Client: The target is an MbtH-like domain-containing protein: MSNPFEQEDREYYVLRNAEEQHSVWPAVIPVPAGWEVVYGPALKPLCQLYIEENWLDMRPKSLRSVLG

The starting design is an 80-residue minibinder: NEEGELSEAERRRRDVRALVKAFNFLALVRYIKENGSTDPELVESARELKRAVEENMDVVRRYFTEDQLDEVEAYIAFIQ

Modelled complex:
């Protein structure tokens, strides 16, 4: 079973979209439209740590200003 | 759930992982549709991501915009 999203010894990017939401994307697949690379390439545990330190408010940005 | 920072930290990590999988699901399915890809590794990855989204829909609904949720529902229907 080969899943590029679950390979511990492969490199990933941390992506961020306009809502300041984050994702961890395998480096072997082209970066999708609407996302920008903000960290990496790095192993998945480091990408996850980046997200823990940087994605503090998980609400979409557009909804934060409405709800507070 | 009731424990302080440890329980909150573990819950946040679980929720982040669920959201990441949901974004990866949307992006991967869009990539497959737009490029006409039949790569079995990508299709199987999309199926695995679909299952993760379905198992964590409560988190996804909490943190996705309405437009993102509409895409999730459409792409769940698209991936077998």
């Amino acid at each position: 079973m080969s899943n590029p999203f679950e390979q511990e010894d492969r490199e990933y990017y941390v992506l961020r979209n306009a809502e300041e939401q984050h994702s961890v994307w395998p480096a072997v697949i082209p970066v999708p439209a609407g996302w920008e690379v903000v960290y990496g390439p790095a192993l998945k545990p480091l990408c996850q740590l980046y997200i823990e330190e940087n994605w503090l408010d998980m609400r979409p940005k557009s909804l934060r200003s409405v709800l507070g | 759930n009731e424990e302080g920072e440890l329980s909150e930290a573990e819950r946040r990590r679980r929720d982040v992982r669920a959201l990441v999988k949901a974004f990866n699901f949307l992006a991967l399915v869009r990539y497959i549709k737009e490029n006409g890809s039949t790569d079995p590794e990508l299709v199987e990855s999309a199926r695995e991501l679909k299952r993760a989204v379905e198992e964590n829909m409560d988190v996804v609904r909490r943190y996705f915009t309405e437009d993102q949720l509409d895409e999730v529902e459409a792409y769940i229907a698209f991936i077998q």

Where do they meet?

Consultant: The binder's first helix lies across target W25, W35, W55 and M58, while its second covers target N3 and F5. All structures and binding effects here are computed, not measured.

Client: The first round pairs binder substitutions A9R and S45A. A9 has no stable contact; S45, in helix 2, hydrogen-bonds to target N3 and touches F5. Does binding get worse or better?

Consultant: Better, the predictions say, so this becomes the template, the best design so far. R9 stays free, while A45 keeps target F5 and loses the hydrogen bond. Alanine may stabilize the helix, but neither substitution can be credited alone.

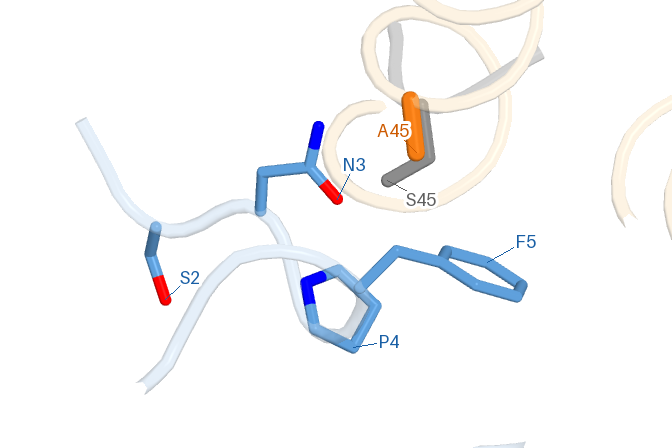
S45A near target N3 and F5, with the old side chain gray, the new one orange and target residues blue. Dashes in these pictures mark polar contacts in a single prediction; the text goes by what most predictions agree on, which may be fewer bonds.

Client: Next come A27I and T65S. Binder A27 rests against target W25 and P32, and binder loop residue T65 against target P60. Worth it?

Consultant: Probably not; binding is predicted to fall sharply. I27 adds target W35, and S65 only grazes target P60 and L63. Binder V16 loses target W55, and binder Y63 its backbone bond to target Q21. Isoleucine may wedge the surfaces apart, though S65 could contribute.

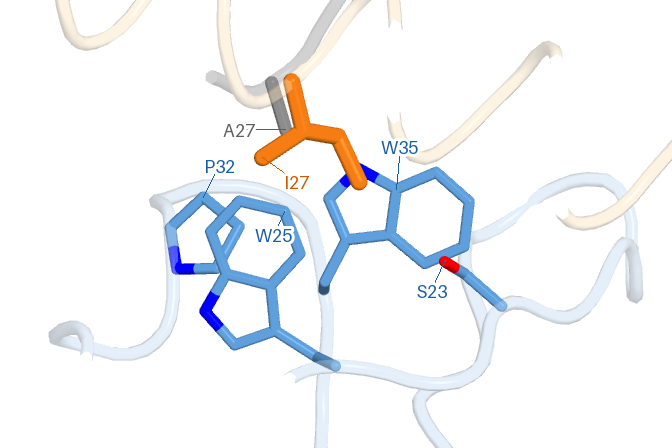
A27I beside target W25, P32 and W35.

Client: Binder E44, in helix 2, has no steady partner. Does E44R enhance affinity over the template?

Consultant: No, predicted affinity is comparable, so the template stands. R44 hydrogen-bonds to target S2, but a bond so near the chain end may be too exposed to matter.

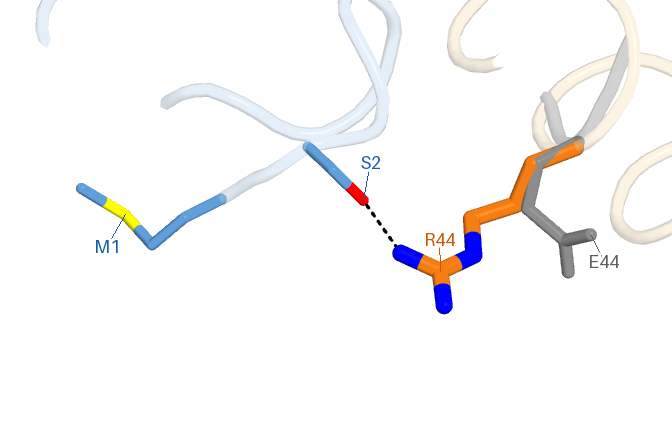
E44R near target M1 and S2.

Client: Binder R17, in helix 1, brushes target Q48. Say what R17F does to the interaction.

Consultant: Nothing notable; the modelled interaction holds. F17 lies against target Q48, I51 and E52, and binder Y63 reaches target R59. This largely polar patch perhaps offers a ring little reward.

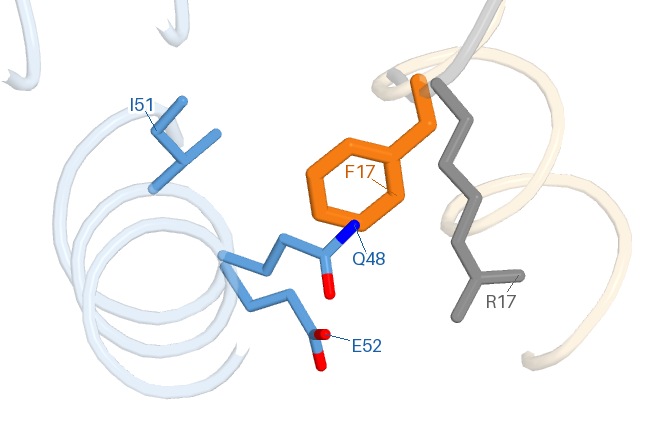
R17F beside target Q48, I51 and E52.

Client: Binder D15 just reaches target M58, and binder K21 skims target E6. Does D15L with K21R sacrifice binding strength?

Consultant: No, computed strength is preserved. L15 settles against target M58, and R21 forms a salt bridge with target E6. Both look favorable, so the contacts don't explain the lack of gain.

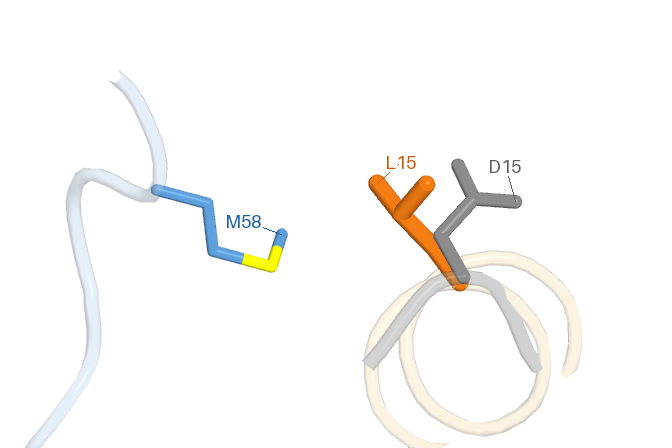
D15L next to target M58.

Client: Binder L49, in helix 2, leans on target F5. Does L49M lose affinity?

Consultant: No, affinity is expected to hold. M49 also meets that ring, although binder A45 loses it. One medium-sized nonpolar side chain apparently stands in for another.

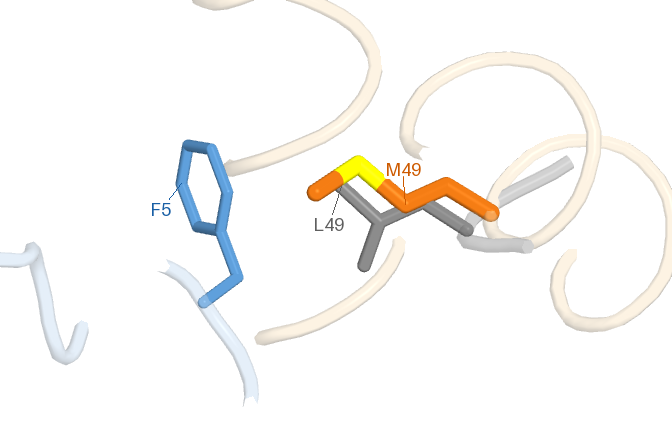
L49M next to target F5.

Client: Now R17V with A45K, where R17 grazes target Q48 and A45 touches target F5. Is binding worse or better?

Consultant: Most likely neither, by prediction. V17 has no lasting contact. K45 meets target N3 and F5 and salt-bridges to target E6, but binder E48 now sits near that same acid. Repulsion and contacts lost elsewhere may cancel the benefit.

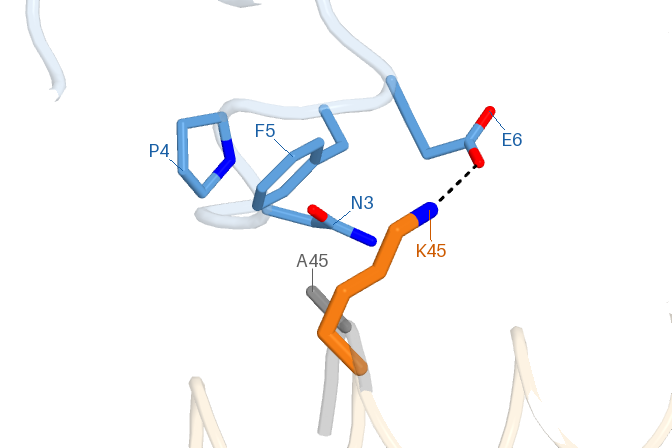
A45K near target N3, F5 and E6.

Client: Binder V16, in helix 1, sits against target W55 and M58. Is V16F worth it?

Consultant: Probably not; weaker binding is predicted. F16 touches target I51, E52 and W55 but leaves M58. A broad, rigid ring may fit poorly at the end of this target helix.

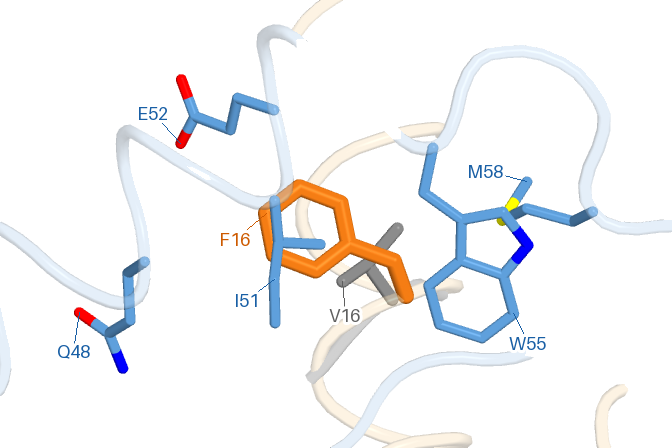
V16F among target I51, E52, W55 and M58.

Client: The template still has valine against target W55 and M58, then. Does V16K enhance affinity?

Consultant: Yes, predicted affinity is greatly enhanced, and this becomes the template. K16 keeps both contacts, adds target I51, and hydrogen-bonds to the backbone of target I51, E52 and W55. Its slender carbon chain probably preserves the packing while its positive tip caps carbonyl oxygens at the helix end, which neither valine nor phenylalanine can do.

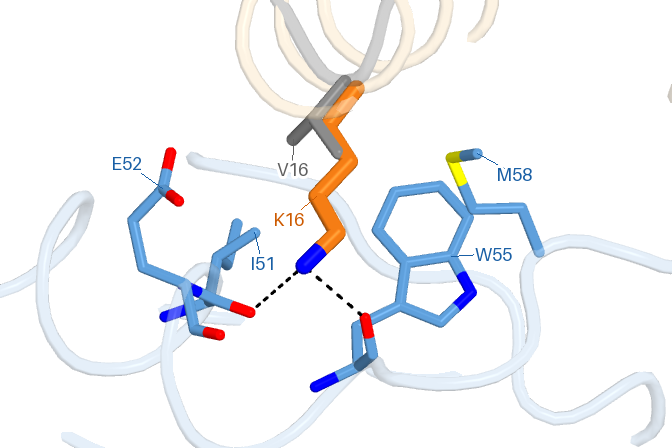
V16K among target I51, E52, W55 and M58.

Client: Binder F23 lies against target Q21 and W35, and binder E48 hydrogen-bonds to target N3. Say what F23V with E48D does.

Consultant: It loosens the modelled interaction severely. D48 keeps its bond, while V23 touches target S23 and W35 but misses Q21. Binder R12 and D15 both lose target M58. Removing the large ring plausibly shifts helix 1, though this round doesn't separate the substitutions.

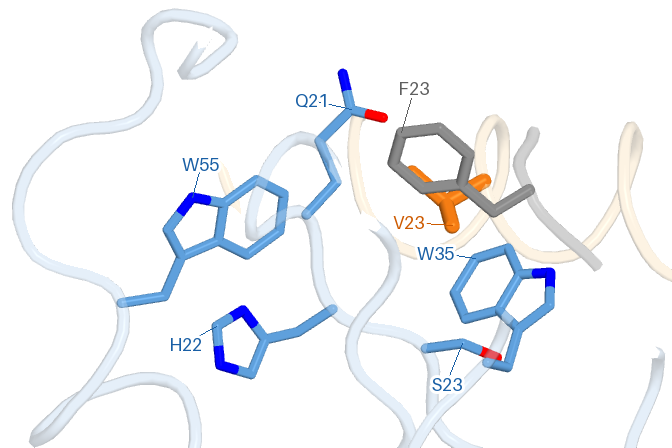
F23V near target Q21, S23 and W35.

Client: Binder N24 touches target F5 and W25 and hydrogen-bonds to target S23 and the V24 backbone. Binder Y63 touches target M58 and bonds through its own backbone to target Q21. Does N24V with Y63M sacrifice strength?

Consultant: Yes, a large loss is predicted. M63 keeps the tyrosine's contacts and adds target R59. The new valine touches target F5 and V24 without either hydrogen bond, and binder A45 and L49 lose target F5. Covering polar target groups without bonding to them may be the cost, but M63 could share the blame.

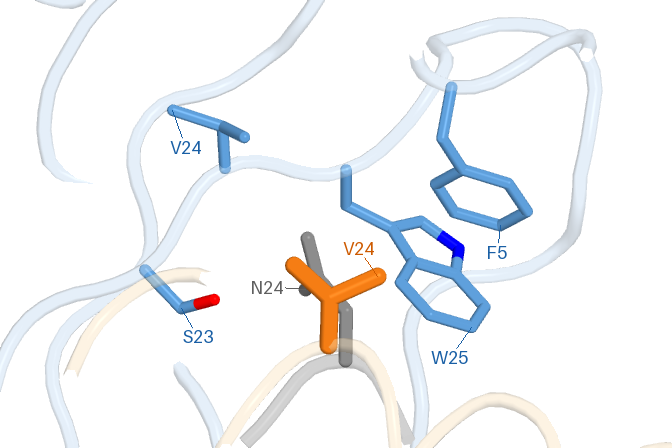
N24V among target F5, S23, V24 and W25.

Client: Binder E41 contacts target S2, and binder loop residue F64 skims target P60. Does E41D with F64M lose affinity?

Consultant: No, computed affinity is preserved. D41 retains target S2, and M64 only brushes target Q21 and P60. Both positions seem peripheral.

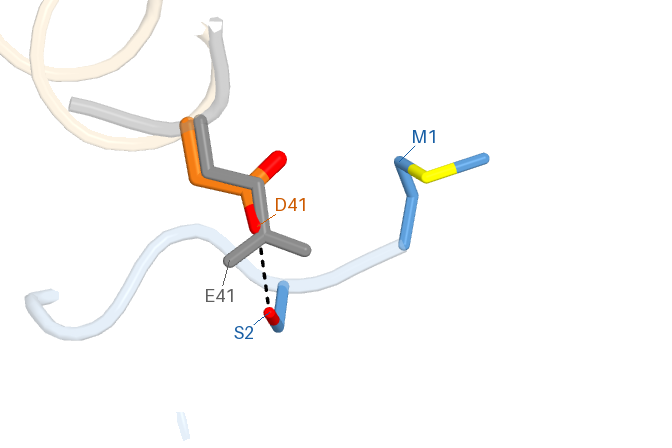
E41D near target M1 and S2.

Client: Neither binder G4, in a loop, nor E44 engages the target consistently. Is binding worse or better with G4S and E44R?

Consultant: Neither is expected. S4 stays unengaged and R44 scarcely reaches target S2, so the interface probably changes little.

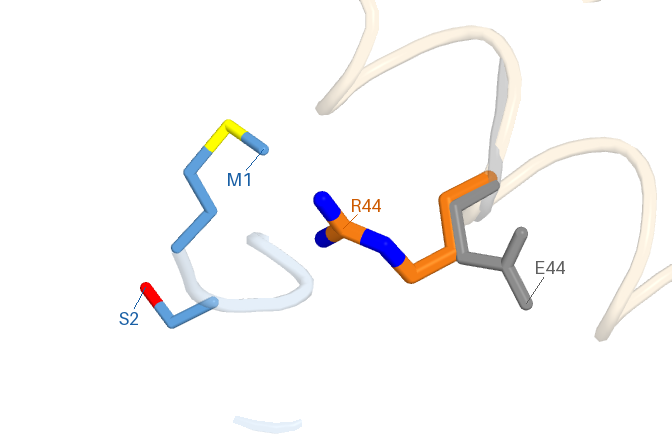
E44R beside target M1 and S2.

Client: What about N24T with D70R? N24 has its bonds to target S23 and V24, beside F5 and W25; binder D70, in helix 3, has no steady partner. Worth it?

Consultant: Not for binding; no change is expected. R70 stays free. T24 loses target S23 and W25 but keeps target F5 and the bond to the V24 backbone. Threonine is shaped like valine yet carries a hydroxyl, which suggests that this backbone bond matters, although the accompanying substitutions differ.

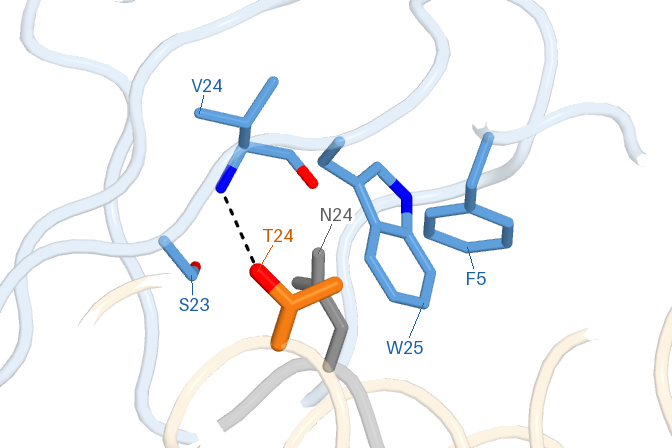
N24T among target F5, S23, V24 and W25.

Client: Binder R17 and F64 lightly touch target Q48 and P60, respectively. Does R17A with F64M enhance affinity?

Consultant: No, it is predicted to be comparable. A17 has no stable contact, and M64 grazes target Q21 and P60. Position 17 appears indifferent to size, having accepted phenylalanine, valine and alanine.

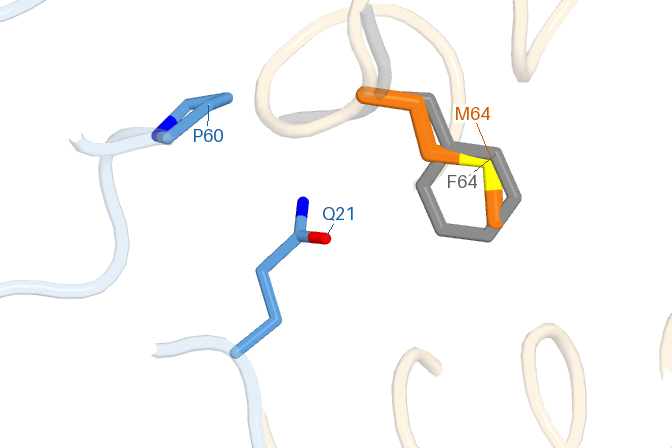
F64M near target Q21 and P60.

Client: Binder L19, in helix 1, nestles against target W55 and M58, and binder E41 meets target S2. Say what L19Y with E41D does.

Consultant: It greatly loosens the predicted interaction. Both keep their partners, and Y19 adds a hydrogen bond to the target M58 backbone. However, binder R12 loses target M58 and binder N24 loses target W25. Since E41D is tolerated in another pairing, crowding by tyrosine is the likelier cause.

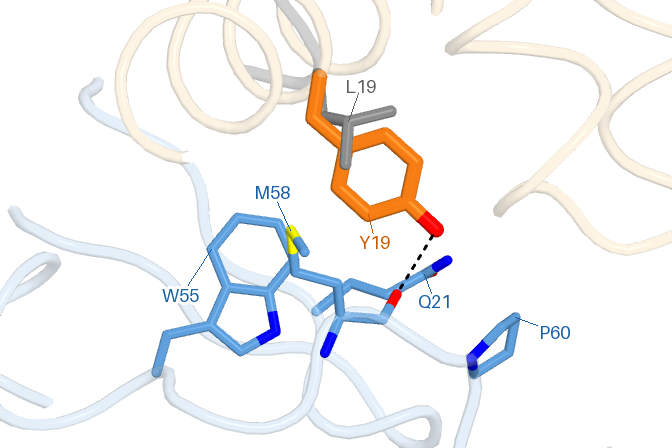
L19Y beside target W55 and M58.

Client: Which design comes out best overall?

Consultant: The one carrying A9R, V16K and S45A, predicted to bind far better than the start: NEEGELSERERRRRDKRALVKAFNFLALVRYIKENGSTDPELVEAARELKRAVEENMDVVRRYFTEDQLDEVEAYIAFIQ

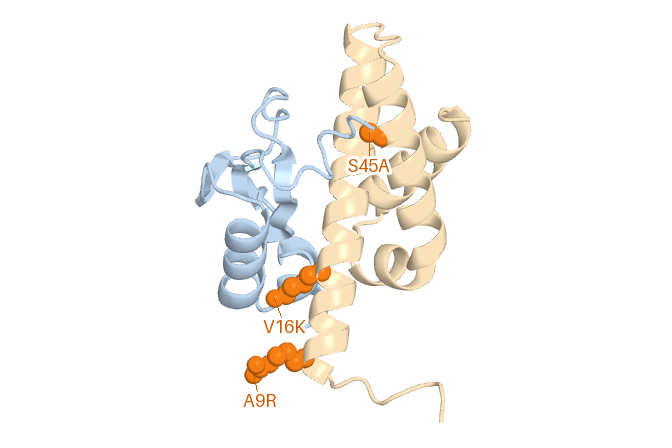
The final complex, with the target pale blue, the binder pale orange and the side chains of A9R, V16K and S45A as orange spheres.

Client: So what does this target want from a binder?

Consultant: The predictions favor an interface carried by helix 1, above all with lysine at binder position 16, lying along target W55 and M58 and bonding to the backbone nearby. With less certainty, because those substitutions come in pairs, they favor leucine at binder 19, a large ring at 23 against target W35, a hydrogen-bonding asparagine or threonine at 24, and a small residue at 27. In helix 2, alanine at 45 and leucine or methionine at 49 suit target F5.

They argue against aromatic bulk at binder 16 or 19, shrinking 23, making 24 nonpolar, or enlarging 27. Extra salt bridges and contacts around the rim bring no predicted gain.